Client: The target is cytidine deaminase from Bacteroidota: MKKTNFKFEYEVYDSIDELNEQDAKLIEKARKVTKLAYAPYSHFHVGAAAILSNGKIITGTNQENASYPVTICAERSLLSAASSLYPNASVQTMAISYHNQVENASSLKPISPCGMCRQSIMEYEVRANSPIRIILSGIDGKIFIINTIKHLLPLSFTSADLK

The starting binder is a nanobody, numbered sequentially along its chain: QVQLQESGGGLVQAGSSLRLACAATGSISSLDIMGWYRQAPGKQRGMVAIITRRGSTLYADSVKGRFTISRDNAKNTVYLQMNSLKPEDTATYYCHAEQYEGGYTVGEFEEYWGQGTQVTVSS

In silico complex, binder last:
């Protein structure tokens, strides 16, 4: 039996003021669009914003369903829109934010995409043969930047495994 | 095309109040988000407050408790009530609006900016 390791680095910022202008605008957009999410069941509003290789900015929000498996997360709604509108463009950077509207709940700590959203983002990295930088933040507070979804989905399943 | 016109800026003493207004005109189908940004000399333009069509709001920390954003959807007008003004609030204030394709879904959006109105707060 042999043990091996998977390690990665990610960036931590104390506030939006520490980011470069483009990244700051992108996370600000993600924070704003949380107000457009449809989350009557969880009250957990998620917003995403991405800049594409063609310079366009595309947004997404979670769209909940009473049958929870039908729910579409912000990241997947964004990727679907981007693919439909700009099939030849790649996603360069995706910012993800949330606002938990439960009384006294905190929205200051970054959270990561769910497993289904990680797999969905991985497909878009593979299709483009290009990493997607991921900016994670709540409505305010600390910001994480992860340079590729591969860091959040080690030993992932991709189209290469179907050959 | 949407056009935004700001009004209500001016010179006031610290501790005073001002009310900014911004009227939207033109081919208005739905303005999902309206709000205010400000830019002081030598600084980047920053968000002050936004409000959605349904009334959800977001404020910059520096203005929470002092500024109140409101919106009249029938008049396509957004207001910013600025109380307890400080010299640090001195800036050009820009009205901003966003319209999303389909109005109810995510994806592409269009954004519109006003010309700006000056607010100067003297000590």
């Amino acid at each position: 039996m042999k043990k091996t390791n998977f390690k990665f680095e990610y960036e931590v910022y104390d506030s939006i003021d520490e980011l470069n202008e483009q990244d700051a605008k992108l996370i600000e957009k993600a924070r704003k669009v949380t107000k457009l999410a449809y989350a009557p069941y969880s009250h957990f509003h998620v917003g995403a914003a991405a800049i594409l290789s063609n310079g366009k900015i595309i947004t997404g929000t979670n769209q909940e369903n009473a049958s929870y498996p039908v729910t579409i997360c912000a990241e997947r709604s964004l990727l679907s829109a981007a693919s439909s509108l700009y099939p030849n463009a790649s996603v360069q950077t995706m910012a993800i934010s949330y606002h938990n509207q439960v009384e006294n709940a905190s929205s200051l700590k970054p959270i990561s995409p769910c497993g289904m959203c990680r797999q969905s983002i991985m497909e878009y990295e593979v299709r483009a043969n290009s990493p997607i930088r991921i900016i994670l933040s709540g409505i305010d507070g600390k910001i994480f930047i992860i340079n590729t979804i591969k860091h959040l989905l080690p030993l992932s399943f991709t189209s290469a495994d179907l050959k | 095309q949407v056009q935004l016109q700001e009004s209500g800026g001016g010179l006031v003493q610290a501790g005073s109040s001002l009310r900014l207004a911004c009227a939207a005109t033109g081919s208005i189908s739905s303005l999902d988000i309206m709000g205010w940004y400000r830019q002081a000399p030598g600084k980047q333009r920053g968000m002050v407050a936004i409000i959605t069509r349904r009334g959800s709001t977001l404020y910059a920390d520096s203005v929470k408790g002092r500024f109140t954003i409101s919106r009249d959807n029938a008049k396509n007008t957004v207001y910013l009530q600025m109380n307890s003004l400080k010299p640090e609030d001195t800036a050009t204030y820009y009205c901003h609006a966003e319209q999303y394709e389909g109005g109810y879904t995510v994806g592409e959006f269009e954004e519109y900016w006003g010309q700006g109105t000056q607010v100067t707060v003297s000590s």

Consultant: All structures and binding effects here are computed, and only experiments could confirm them.

Client: Binder T57, in CDR2, hydrogen-bonds through its backbone to target K35. Assess whether T57→E damages binding.

Consultant: It doesn't; predicted binding is stable, and the baseline, the best design so far, stays as it is. Glutamate keeps the bond, probably because a backbone contact depends little on the side chain. Elsewhere, binder Y100 loses its hydrogen bond to target K29.

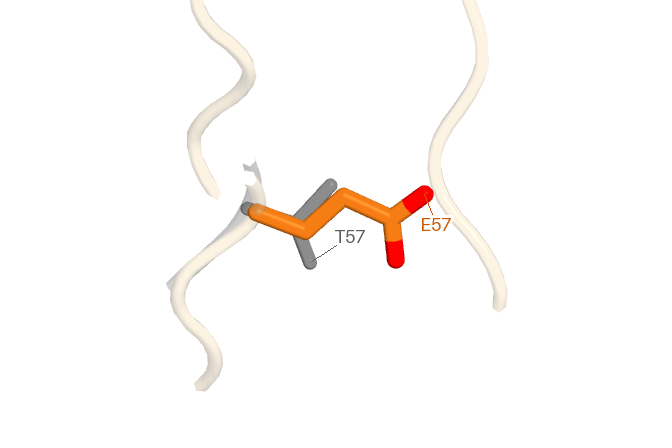
T57→E, with no target residue near enough to draw; close-ups show old side chains in gray, new ones in orange and target residues in blue. Dashes in these pictures mark polar contacts in a single prediction; the discussion ignores those that don't recur across predictions.

Client: In CDR2, R54 has no steady contact and S56 grazes target K35. In CDR3, Y100 hydrogen-bonds to target K29 and rests against L36 and T59. R54→G, S56→D and Y100→A together: keep or toss?

Consultant: Toss; predicted binding worsens greatly, and the mutant has no reliable placement on the target. Alanine lacks tyrosine's ring and hydroxyl, a plausible cause, though three simultaneous replacements leave the blame uncertain.

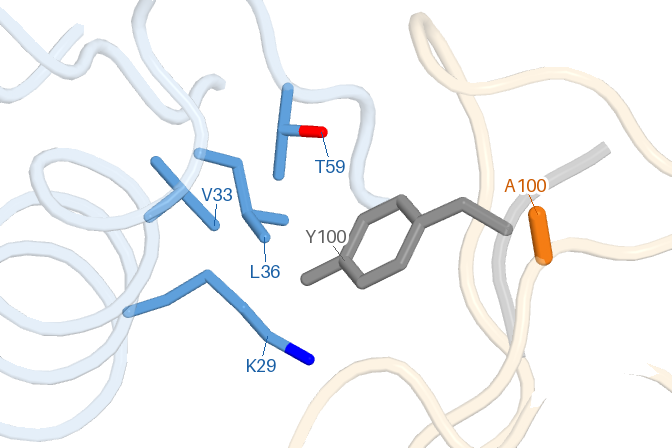
Y100→A, with target K29, V33, L36 and T59.

Client: L58 in CDR2 lies against target K35 and I139. Suppose L58→Q were introduced alone. What would happen?

Consultant: Binding would probably weaken sharply, and no dependable binding arrangement emerges. Isoleucine and the carbon stem of lysine offer a greasy surface, which likely suits leucine better than a polar amide.

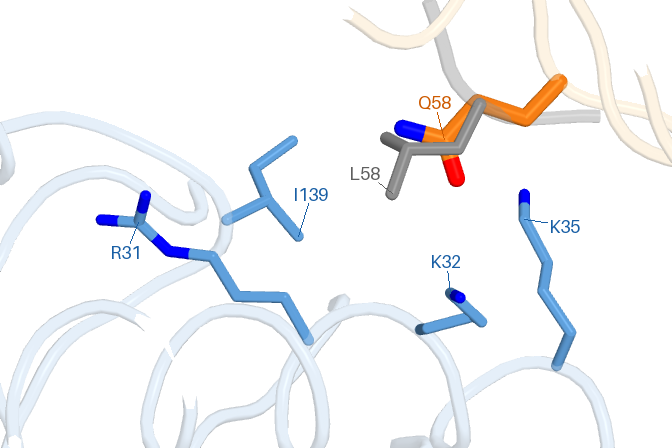
L58→Q, with target R31, K32, K35 and I139.

Client: In CDR3, G107 makes backbone hydrogen bonds with target T59, E108 touches L85 and hydrogen-bonds to Y86, and F109 sits against K29, I57 and T59. Do G107→T, E108→Y and F109→Y hurt binding?

Consultant: Yes, badly, by prediction, and the mutant's position becomes uncertain. This stretch follows a target strand closely, so added bulk may crowd it, but no single replacement can be blamed.

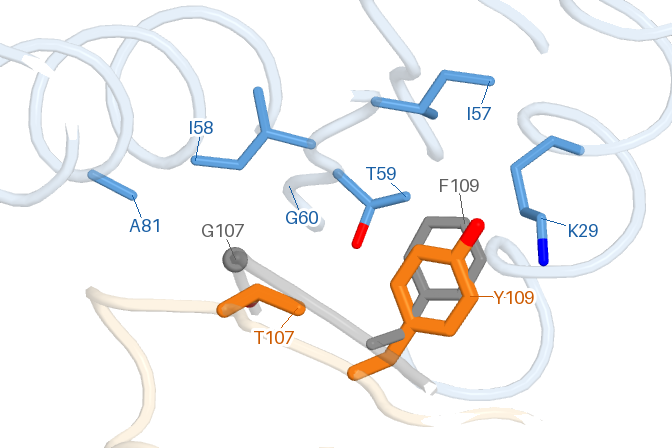
G107→T and F109→Y, with target K29, I57, I58, T59, G60 and A81.

Client: D32 in CDR1 only brushes target L36, while V106 in CDR3 nestles against G60 and S77. What's the likely effect of D32→Y with V106→L?

Consultant: Likely a loss in binding, with no trustworthy model of the complex. Both side chains grow, and either might disturb the fit or the shape of its loop.

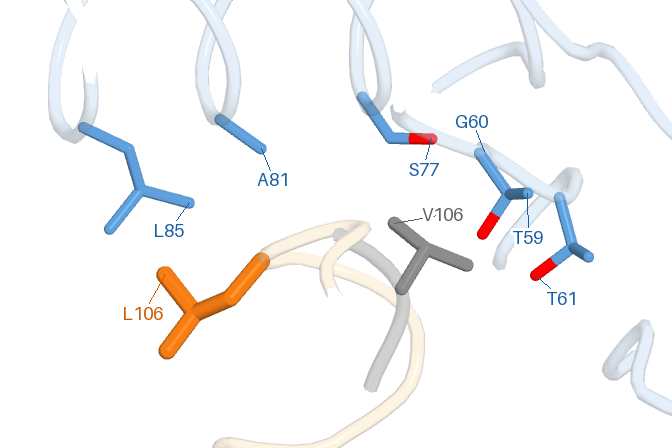
V106→L laid onto the baseline's pose, with target T59, G60, T61, S77, A81 and L85.

Client: Binder D32 and S56 make only glancing contact, with target L36 and K35 respectively. Is binding lower or higher after D32→F and S56→Y?

Consultant: Much lower, in the prediction, and the binder finds no settled position. Rings can add buried surface where there is room for them, but these edges of the interface may not accommodate both.

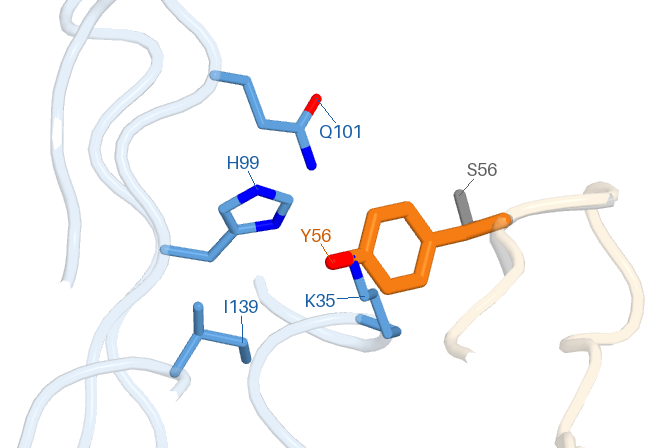
S56→Y laid onto the baseline's pose, with target K35, H99, Q101 and I139.

Client: Binder D32 skims target L36, L58 meets K35 and I139, and G107 bonds to T59. Assess whether D32→I, L58→Y and G107→Q damage binding.

Consultant: They do; predicted binding suffers severely, leaving no credible placement. Glycine may be what lets CDR3 approach the strand so closely. However, the mutant also alters the sensitive position 58, so that remains an inference.

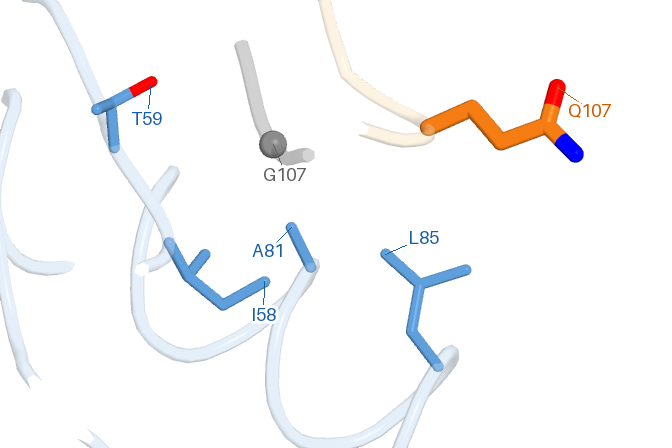
G107→Q laid onto the baseline's pose, with target I58, T59, A81 and L85.

Client: Neither E101 nor E110, both in CDR3, touches the target steadily. E101→L with E110→D: keep or toss?

Consultant: Keep; predicted binding improves, and both replacements enter the baseline. Neither new residue makes a steady contact, so the contacts don't explain the gain. Removing one negative charge and shortening another side chain might affect the loop's shape.

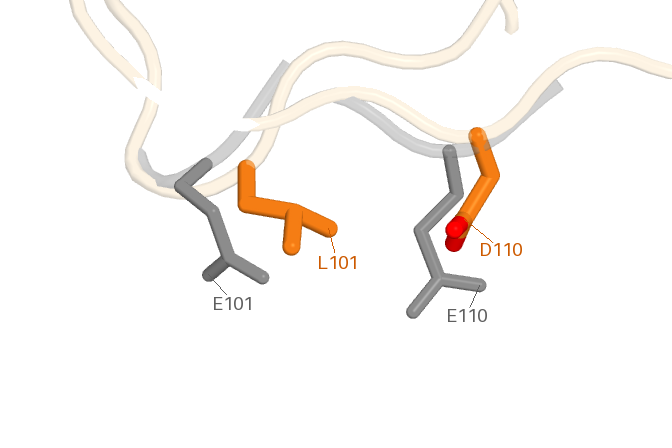
E101→L and E110→D, with no target residue near enough to draw.

Client: I33 in CDR1 leans on target L36. Suppose I33→E were introduced into this baseline. What would happen?

Consultant: Binding would likely improve, and this mutant becomes the baseline. E33 forms a salt bridge with target K32, and the binder shifts. Framework Y37 gives up target E28 and K32 for a hydrogen bond to K25, while binder Q44 and R45 reach target N20 and E21. An acid plausibly suits this lysine-rich helix, though the shift may matter as much.

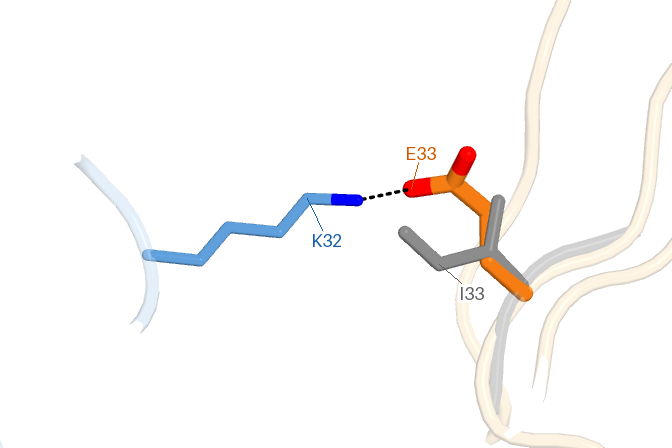
I33→E, with the old binder laid onto the new pose and target K32 drawn.

Client: In CDR3, Q99 has no steady partner, while T105 makes backbone hydrogen bonds with target T61 and touches Q63. Do Q99→R and T105→G hurt binding?

Consultant: Yes, they are predicted to hurt it. R99 finds no steady partner either, and G105 keeps the T61 bonds but loses Q63. Binder Y37 gains target E21, but binder Y104 loses L36 and T61, and W113 loses K25. The loop may be less well supported in this pose.

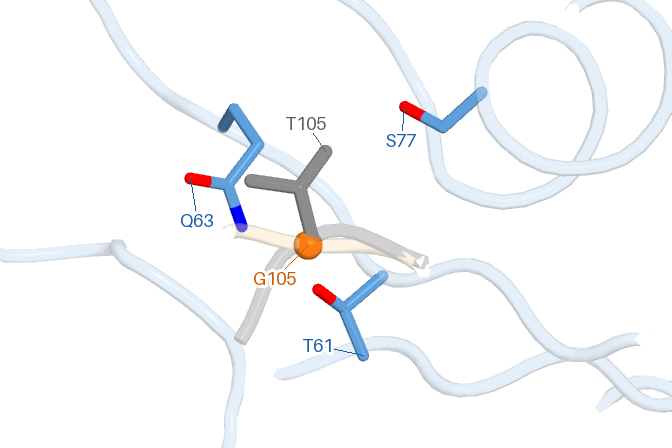
T105→G, with target T61, Q63 and S77.

Client: Binder R54 still lacks a steady contact. Y100 now lies against target V33, L36 and T59, hydrogen-bonding to T59, and V106 meets S77 and A81. What's the likely effect of R54→A, Y100→L and V106→I?

Consultant: Likely a large loss in binding, with the complex no longer reliably modelled. Leucine removes a ring and a hydroxyl, and isoleucine adds bulk near small target residues. Either could contribute, and the arginine's role is unresolved.

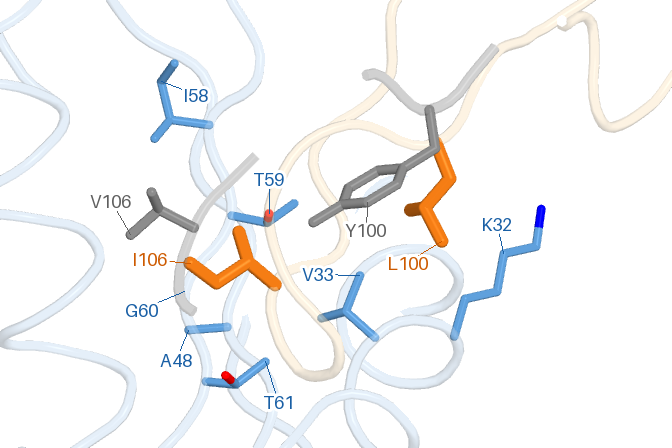
V106→I and Y100→L laid onto the baseline's pose, with target K32, V33, A48, I58, T59, G60 and T61.

Client: Take binder T105 again, bonded to target T61 and touching Q63. Is binding lower or higher after T105→G alone?

Consultant: Far lower, as modelled. The T61 bonds survive, but the Q63 contact goes. Binder D110 gains a salt bridge with target K56, while framework Y37, Q44 and R45 lose their links to target K25, N20 and E21. In this baseline, threonine may steady the loop and so help hold the shifted pose.

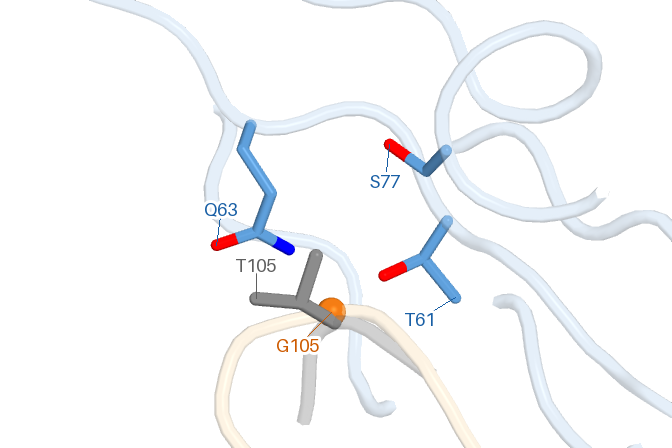
T105→G as a single replacement, with target T61, Q63 and S77.

Client: Binder F109 contacts target K29, V33, I57 and T59, and its backbone pairs with that of I57. Assess whether F109→L damages binding.

Consultant: It does; predicted binding suffers heavily, and no convincing placement remains. Leucine is hydrophobic too, so greasiness alone seems insufficient. The broad, flat ring probably fills the space between the target's helix and strand better.

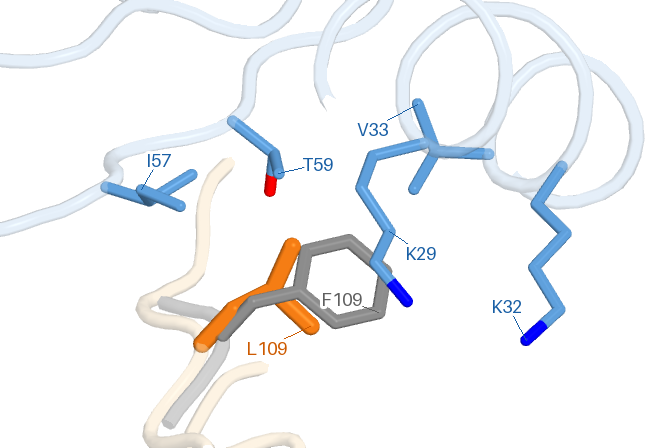
F109→L, with target K29, K32, V33, I57 and T59.

Client: Binder E33 has its salt bridge to target K32, G103 in CDR3 grazes L36, and T105 holds T61 and Q63. E33→I, G103→N and T105→G: keep or toss?

Consultant: Keep; predicted binding improves greatly, and the baseline takes all three. The restored I33 meets target L36, N103 has no steady contact, and the backbone of G105 now hydrogen-bonds to T59. The binder shifts again: Y37 regains target E28 and K32, and the framework contacts with K25, N20 and E21 go.

Glycine at 105 was unfavorable alongside E33 and G103, so its effect seems to depend on context. Its flexibility may help the loop settle into this pose, but the credit belongs to the combination.

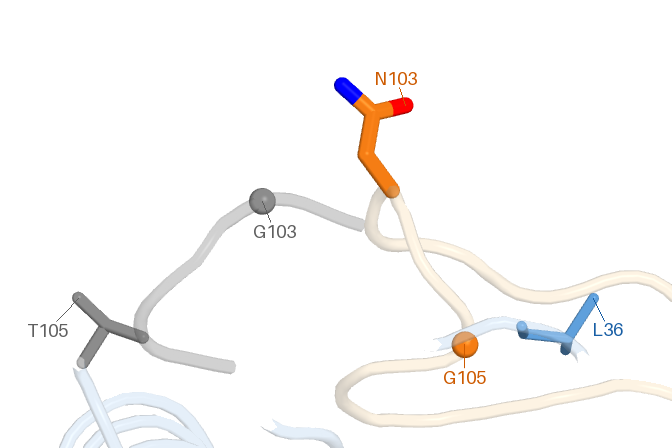
T105→G and G103→N, with the old binder laid onto the new pose and target L36 drawn.

Client: Binder I33 now touches target L36, and V106 touches S77. Suppose I33→V and V106→L were introduced. What would happen?

Consultant: Binding would probably weaken a great deal. V33 meets target K32 as well as L36, L106 adds A81, and binder E98 settles against K32. However, binder L58 loses its contact with K32, and H96 its hydrogen bond to it. The new contacts may come at the cost of a poorer overall fit, and either replacement could be responsible.

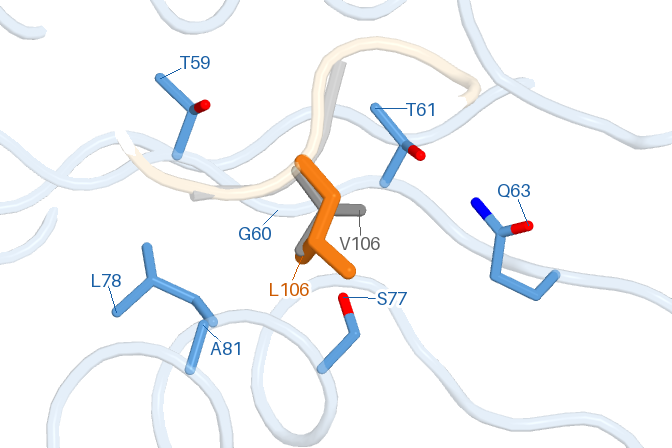
V106→L, with target T59, G60, T61, Q63, S77, L78 and A81.

Client: Binder Y100 hydrogen-bonds to target K29 and covers V33, L36 and T59. Does Y100→L on its own hurt binding?

Consultant: Yes, the prediction is weaker binding. Leucine retains only L36. Tyrosine probably works by spanning helix and strand with its ring while offering a hydroxyl to a polar partner, and leucine can do neither here.

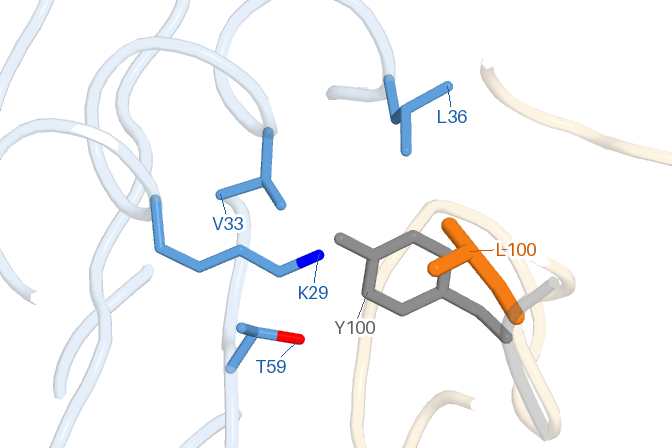
Y100→L, with target K29, V33, L36 and T59.

Client: Binder S56 rests against target K35, and Y100 has those same contacts. What's the likely effect of S56→D with Y100→D?

Consultant: Likely a large loss in binding. D56 still touches target K35 but forms no salt bridge, and D100 only just reaches L36. Binder I33 gains target K32, while binder Y104 loses Q63. Nearby lysines do not seem to compensate for putting a short, charged group on a largely nonpolar patch, though D56 may share the blame.

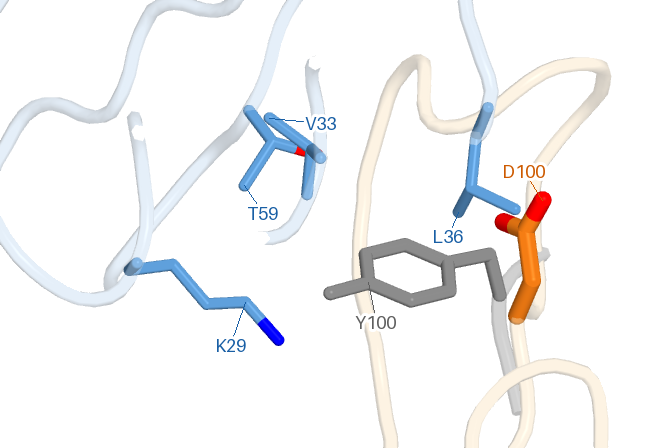
Y100→D, with target K29, V33, L36 and T59.

Client: Which design comes out best overall?

Consultant: The one carrying E101→L, G103→N, T105→G and E110→D, with position 33 back at isoleucine. It is predicted to bind far better than the starting nanobody, and its interface is modelled with confidence.

Its sequence is: QVQLQESGGGLVQAGSSLRLACAATGSISSLDIMGWYRQAPGKQRGMVAIITRRGSTLYADSVKGRFTISRDNAKNTVYLQMNSLKPEDTATYYCHAEQYLGNYGVGEFDEYWGQGTQVTVSS

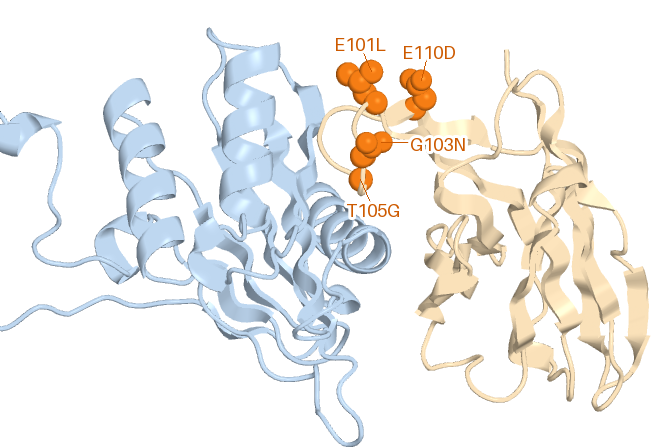
The whole final complex, with the target in pale blue, the binder in pale orange and side chains that differ from the start as orange spheres.

Client: What does this target want from a binder?

Consultant: The predictions favor a binder that covers both the target's helix from E28 to L36 and its strand from I57 to T61. Single replacements give the firmest support to three binder side chains: hydrophobic L58 against target R31, K32, K35 and I139, the ring and hydroxyl of Y100, and the ring of F109.

On the helix, binder E98 supplies an acid for target K29 and K32, Y37 and H96 add hydrogen bonds, and I33 meets L36. Along the strand, the favored loop uses backbone hydrogen bonds from Y104, G105 and G107, with compact V106 beside target S77 and E108 bonded to Y86.

The predictions discourage making position 58 polar or removing the rings at 100 and 109. Added bulk at binder 32, 106 or 107 also fares poorly, though only ever in combinations. Positions 33 and 105 are best judged together with the surrounding loop, since an acid at 33 and a glycine at 105 each feature in an improvement, yet are predicted to bind poorly as a pair.